The target, a peptidoglycan binding-like domain-containing protein from Xanthomonadaceae: MEPSSKAKPVTEGRSADALKLLIMRVQAALYSKGYDPGAIDGTLSPQTQSALRMFQLAHGIRATGTMTTPTLDALGVRL

The starting antibody Fv: VH: EVQLVESGGGLVQPGGSLRLSCAASEFTISDHQMSWVRQAPGKGLEWVSVIFGEDGTKYADSVKGRFTISRDNSKNTLYLQMNSLRAEDTGVYYCARQDEIGLDYWGQGTLVTVSS VL: DIQMTQSPSSLSASVGDRVTITCQASQDIDYFLNWYQQKPGKAPKLLIFDADDLQTGVPSRFSASGSGTDFTFTISSLQPEDIATYYCHQDYGYRHTFGQGTRLEIK

Predicted complex (target, then binder):
């Protein structure tokens, strides 16, 4: 379905390649924190979204299942 | 329909204690972040506390050390234990649920009056 | 703590007027800014979430915009039933902050 407007700050101004690399860094960070995002392939798969949601719930962050700035901060992933 | 019903408010002297309850229906409170928000008479909204995850908790500086948020998942009920109450704690206390979109459900509130 | 500065504190306007309320965050909060309406004696009601998304059942005369630190809430044509106090609220991370509120009255 159409991407949410709420992805704008994280995705804004990025090439497709840069976004793919960012998603891979998020997937790797989720693994290092004990969450299973599935493949580290730069795709926001349902499994990656579920891992993001579980991480968010455990950290008191809005559980959107998407890459948000507070989530990246908590994961230690720099933009 | 989702409902949140607060109770336990009342009149108390400074230095006293109260325990507020918030009974939830039509959803499971352990699946959500749950907050207390208060409002002094004629004043704005003030966030008080949140409980999340495996009972992680955070507090506003104005209540830290005096108030304790908790929940009993078997009763689907949120609590706020308020100790060492002060006049500035007077207000209506709301419980609120956060889903994906902000504080989308609120109770009607319970009034706490701290007065000599 | 993230401070939320809401302007104005109170506002009088006529039915049919365009009403604008602003909210400024002390740090970048992305889109994690929500707007609530509170009528006298009632609990707050969520109107707009995530800076610009209208909650189900909210009339289309309500809108909002902004990201980062500066946010705007608009009523395109004020109606008598819109008399209320309006609050912005940030939920960036786990700590929450409300603006001090804007009391809206009919002239």

The site centered on a target loop, G60 to T64, and the helix leading into it, with K6, P9 and the stretch from T68 to D73 alongside. Antibody residues are marked HC or LC and numbered sequentially along each chain; unmarked residues are the target's. All structures and binding effects here were computed rather than measured, and may be mistaken.

Round 1 tried HC G53→K in CDR-H2, where the glycine only grazed L57. It scored below the starting design, and the complex could not be modelled with confidence. A long side chain may not have fitted so close to the target helix.

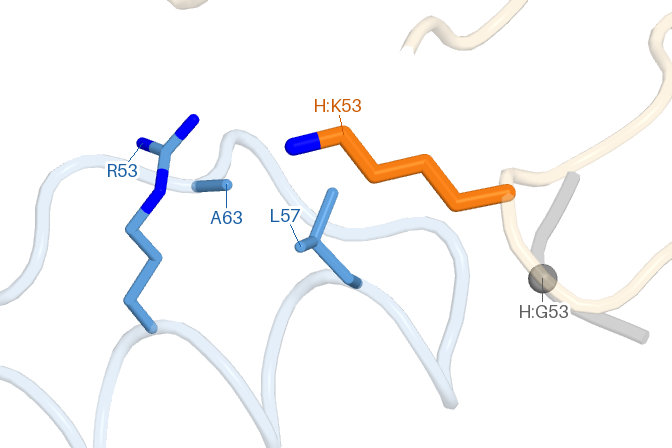
HC G53→K laid onto the earlier design's pose near R53, L57 and A63, with the old side chain gray, the new one orange and target residues blue. These views use one predicted model apiece and draw its polar contacts as dashes; a bond that most other predictions lack is treated as absent in the text.

In round 2, LC D53→W replaced a CDR-L2 aspartate that formed a salt bridge with K6. The result was about level with the start, so the aspartate stayed. Tryptophan packed against K6, perhaps making up for the lost charge pair.

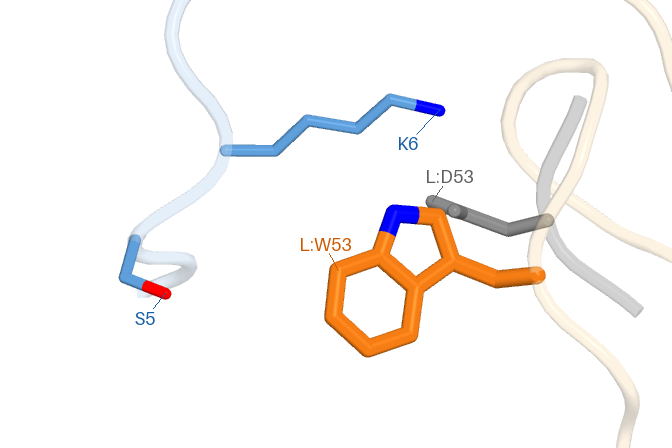
LC D53→W beside S5 and K6.

Round 3 moved along that loop to LC D50→Q. This aspartate packed against K6, made a backbone hydrogen bond to it and formed a salt bridge with R62. The edit scored below the start and left no reliable pose. Glutamine is both neutral and longer, and either could have upset the pairing with R62.

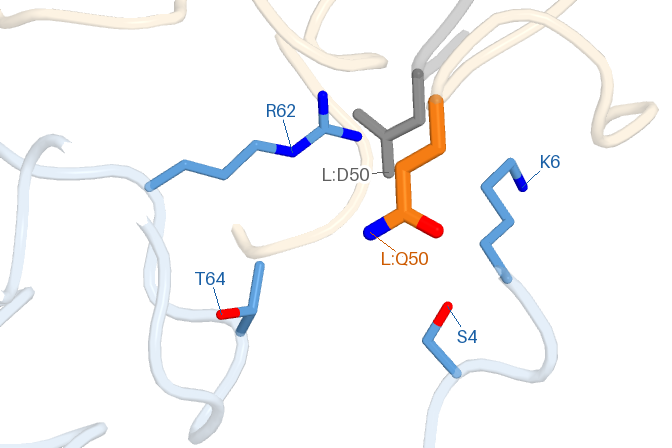
LC D50→Q with S4, K6, R62 and T64.

HC D99→Y, in round 4, changed a CDR-H3 residue that just brushed R62. It scored above the start and was carried forward. Tyrosine packed against R53, L57 and A63 and made a backbone-to-backbone hydrogen bond with A63. Its ring probably covered nonpolar surface that a short, charged aspartate could not use.

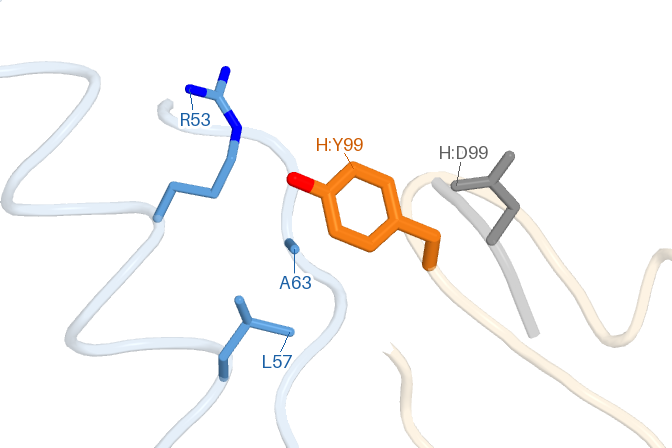
HC D99→Y with R53, L57 and A63.

Round 5 was HC F52→Q, at a CDR-H2 ring lying against A58, H59 and G60. It scored far below the best design so far, with no dependable pose. Glycine leaves the backbone open for a flat ring to rest on, and a flexible amide was likely a poor substitute.

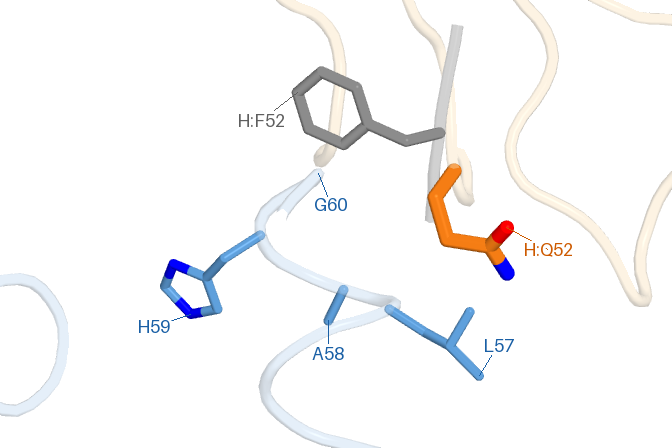
HC F52→Q near L57, A58, H59 and G60.

For round 6, HC G56→K added a side chain at a CDR-H2 position with no consistent target contact. This scored above the best design so far and was kept. Lysine hydrogen-bonded to the backbone of A58, plausibly because the exposed carbonyls at a helix's end suit a positive donor. Elsewhere, LC Y94 gained a backbone bond with G60, while HC Y99 lost its packing on R53 and HC E100 its backbone bond to R62.

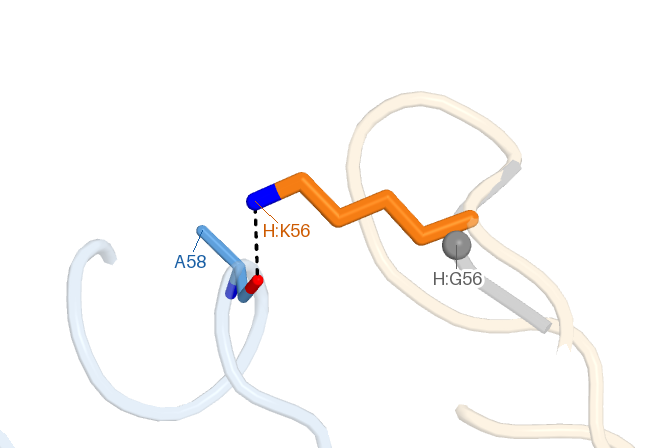
HC G56→K beside A58.

Round 7 repeated HC F52→Q with HC K56 now present, the phenylalanine still resting on A58, H59 and G60. The variant again landed far below the best design so far, and its pose was uncertain. The nearby lysine apparently could not compensate for the ring.

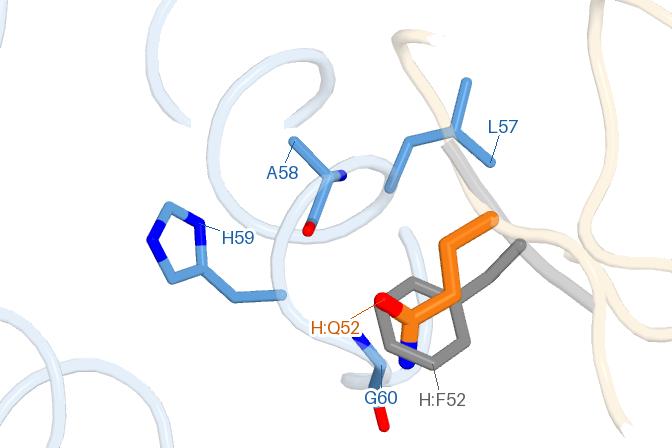
HC F52→Q with L57, A58, H59 and G60.

Round 8 tested LC D50→E at the aspartate touching both K6 and R62. It scored below the best design so far. Glutamate kept those contacts, salt bridge included, and added packing on R62, so the contacts did not explain the drop. Both glutamate and glutamine are a carbon longer than aspartate, which suggests that length mattered here.

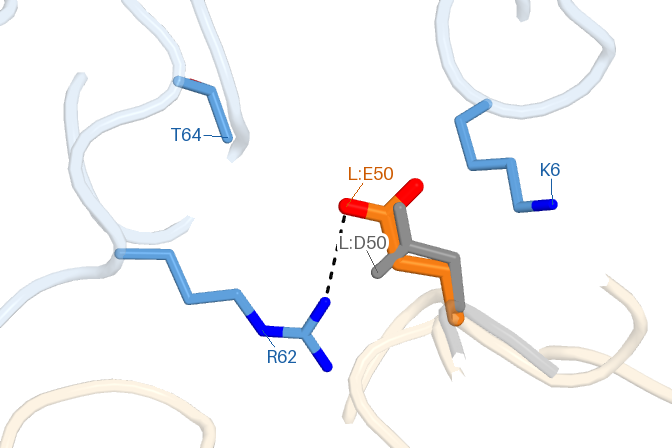
LC D50→E with K6, R62 and T64.

In round 9, HC G102→P altered a CDR-H3 glycine in marginal contact with R62. Scoring above the best design so far, it joined HC Y99 and HC K56. Proline packed against R62, HC Q33 gained packing on L57, and HC E100 recovered its backbone bond to R62, though LC Y94 lost its bond with G60. Proline restricts the backbone, so it may have steadied the loop as well as adding contact.

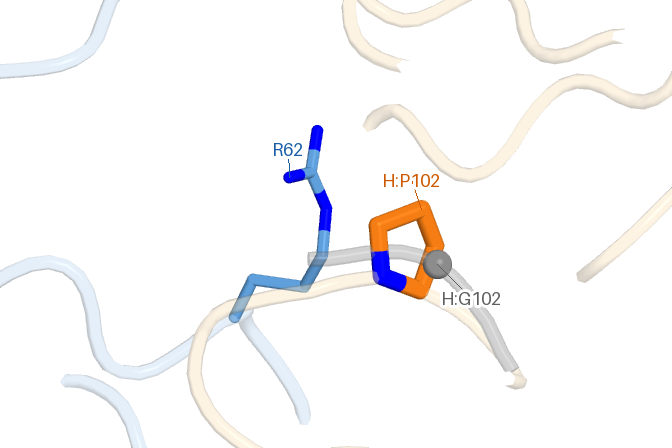
HC G102→P beside R62.

Round 10, HC K56→W, replaced the lysine bonded to the A58 backbone. That scored below the best design so far. Tryptophan hardly reached A58, and HC Q33 no longer packed on L57. The position seemed to reward a flexible hydrogen-bond donor more than bulk.

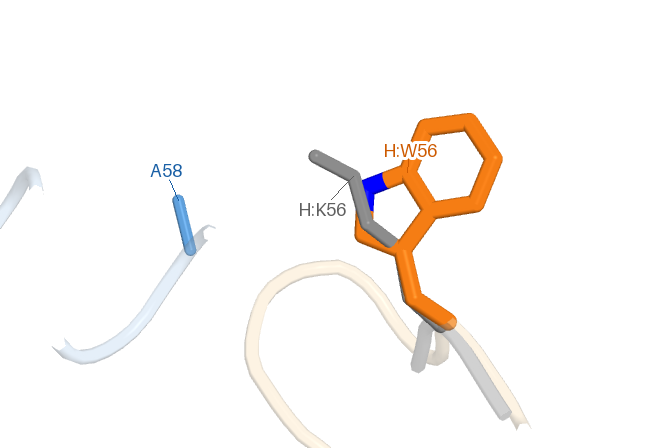
HC K56→W beside A58.

HC E100→N followed in round 11, where the CDR-H3 glutamate packed on T64 and made a backbone hydrogen bond to R62. It scored about even with the best design so far and was not adopted. Asparagine lost the T64 contact but kept the bond, suggesting that the main chain did most of the work.

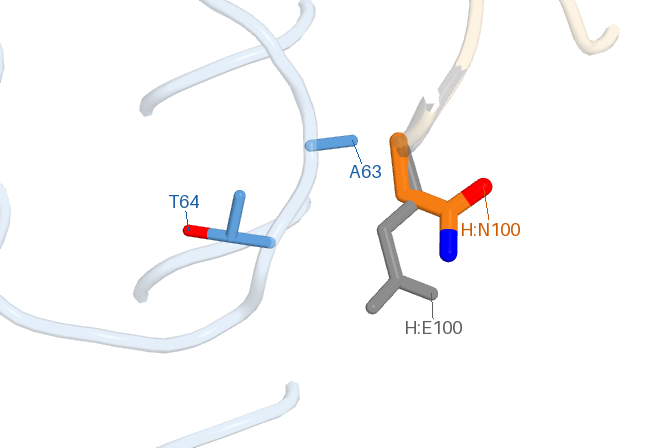
HC E100→N with A63 and T64.

Round 12 made HC Y99→T, removing the ring that packed on L57 and A63 at a residue also backbone-bonded to A63. The design fell below the best design so far. Threonine kept the bond but lost the packing, and HC E100 lost contact with T64. Together with the original aspartate, this pointed to the ring as the source of tyrosine's advantage.

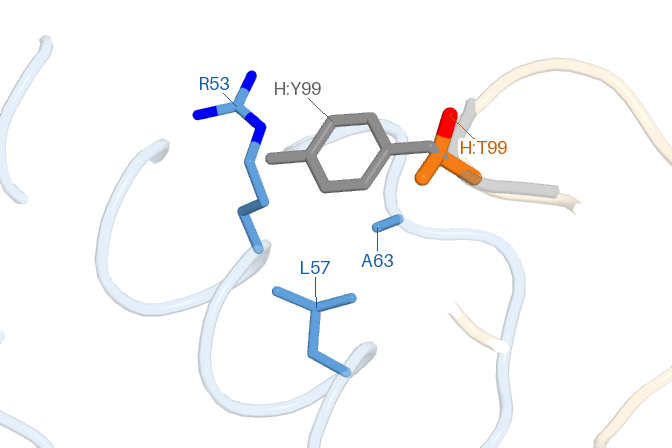
HC Y99→T with R53, L57 and A63.

Round 13 turned to CDR-H1 with HC Q33→I. The glutamine packed on L57 and G60 and hydrogen-bonded to the I61 backbone. The edit scored on a par with the best design so far, and glutamine stayed. Isoleucine packed on all three residues, perhaps offsetting the missing bond, while LC D50 lost its packing on K6.

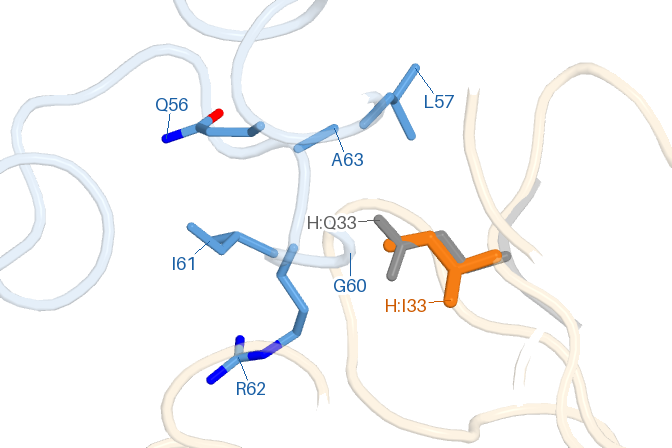
HC Q33→I with Q56, L57 and G60 to A63.

In round 14, LC Y92→A trimmed a CDR-L3 tyrosine that packed on T69 and P70 and hydrogen-bonded to D73. It came in far below the best design so far. Alanine only skimmed P70, although HC Y99 regained contact with R53. Aromatic rings pack well against proline, and losing the ring and hydroxyl together probably removed an anchor.

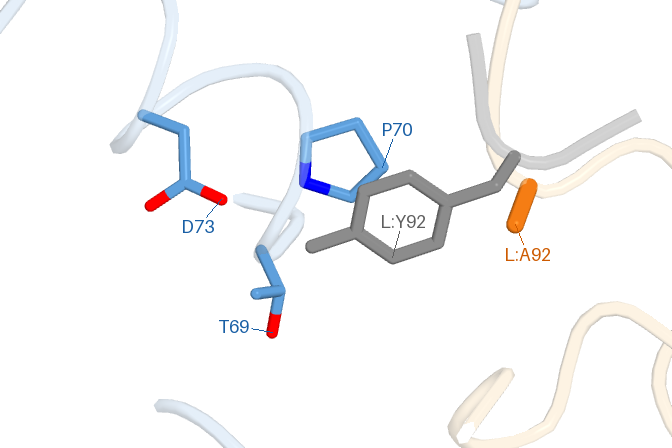
LC Y92→A with T69, P70 and D73.

Round 15 changed its neighbor with LC D91→W; the aspartate packed against R62 and formed a salt bridge with it. This scored far below the best design so far, and no trustworthy pose emerged. Tryptophan removed a charge partner and probably crowded the arginine, two effects this edit could not separate.

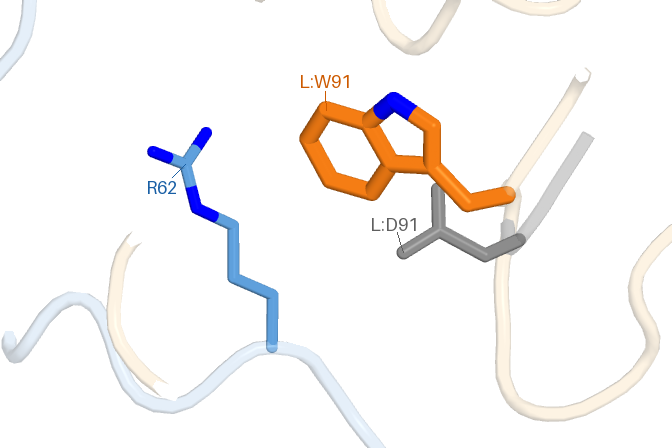
LC D91→W beside R62.

Round 16 was HC Q33→T, again at the glutamine touching L57, G60 and the I61 backbone. It roughly matched the best design so far and was not kept. Threonine made only faint contact with L57 and G60, but HC Q98 gained a hydrogen bond to the G60 backbone. As with isoleucine, glutamine's own bond appeared replaceable.

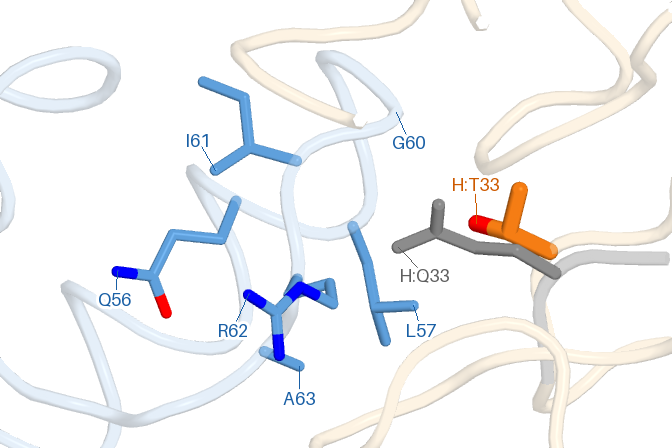
HC Q33→T with Q56, L57 and G60 to A63.

LC F32→W, in round 17, enlarged a CDR-L1 ring packed against R62, T68 and P70. It scored far below the best design so far. Tryptophan touched the same three residues, while LC Y94 gained a backbone bond with G60 and HC Y99 lost its packing on L57. These changes hardly accounted for so large a drop, though the bigger ring may have shifted the fit.

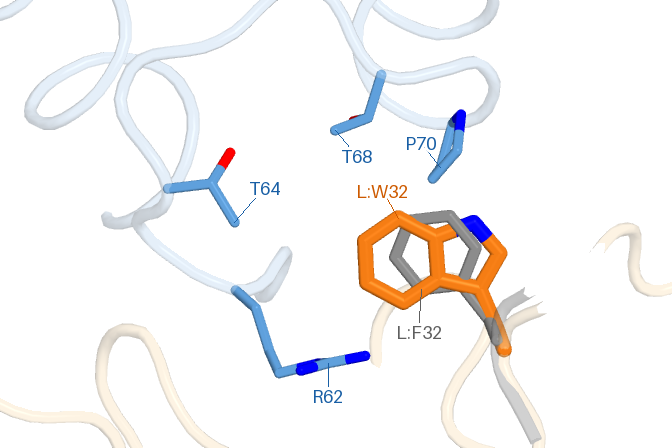
LC F32→W with R62, T64, T68 and P70.

Round 18 tried HC Q33→Y in place of the glutamine's packing on L57 and G60 and its bond to I61. The variant scored far below the best design so far. Yet tyrosine hydrogen-bonded to the backbones of Q56, L57 and I61 and packed on L57, G60 and I61, so the contacts gave no explanation. Since isoleucine and threonine were tolerated, the ring may simply have been too large.

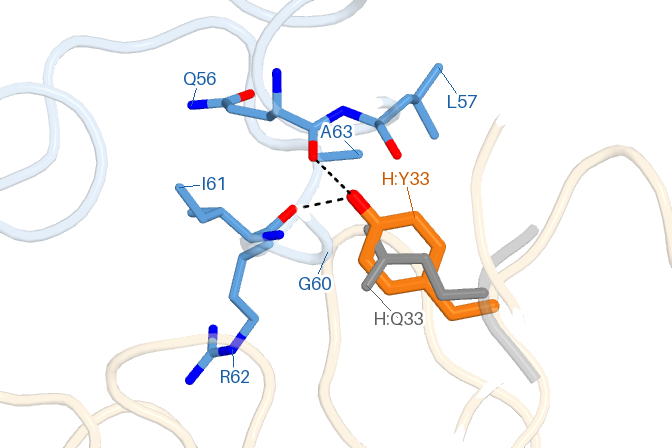
HC Q33→Y with Q56, L57 and G60 to A63.

The overall best carried HC D99→Y, HC G56→K and HC G102→P. It scored far above the start, with a confidently predicted interface.

Its sequence: VH: EVQLVESGGGLVQPGGSLRLSCAASEFTISDHQMSWVRQAPGKGLEWVSVIFGEDKTKYADSVKGRFTISRDNSKNTLYLQMNSLRAEDTGVYYCARQYEIPLDYWGQGTLVTVSS VL: DIQMTQSPSSLSASVGDRVTITCQASQDIDYFLNWYQQKPGKAPKLLIFDADDLQTGVPSRFSASGSGTDFTFTISSLQPEDIATYYCHQDYGYRHTFGQGTRLEIK

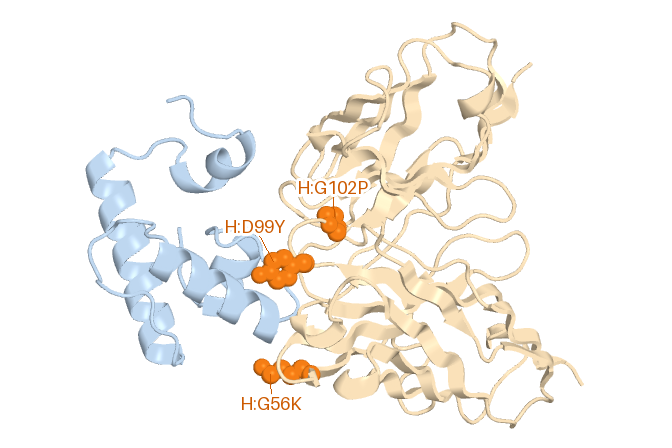
The final complex, target pale blue and antibody pale orange, with side chains that differ from the start as orange spheres.

For this target, the predictions favored surrounding R62 with short acids at LC D50 and LC D91, phenylalanine at LC F32 and proline at HC P102. They also favored aromatic rings on three patches: HC F52 over A58 to G60, HC Y99 against L57 and A63, and LC Y92 against T69 and P70, within bonding reach of D73. A flexible donor, HC K56, suited the A58 backbone.

HC E100 and LC D53 each tolerated the one replacement tried, and HC Q33 accepted small or medium side chains. The predictions argued against stripping the three rings, swapping HC K56 for a bulky aromatic, lengthening LC D50, or adding bulk at HC G53, HC Q33, LC F32 or LC D91, even where the larger residue made more contacts.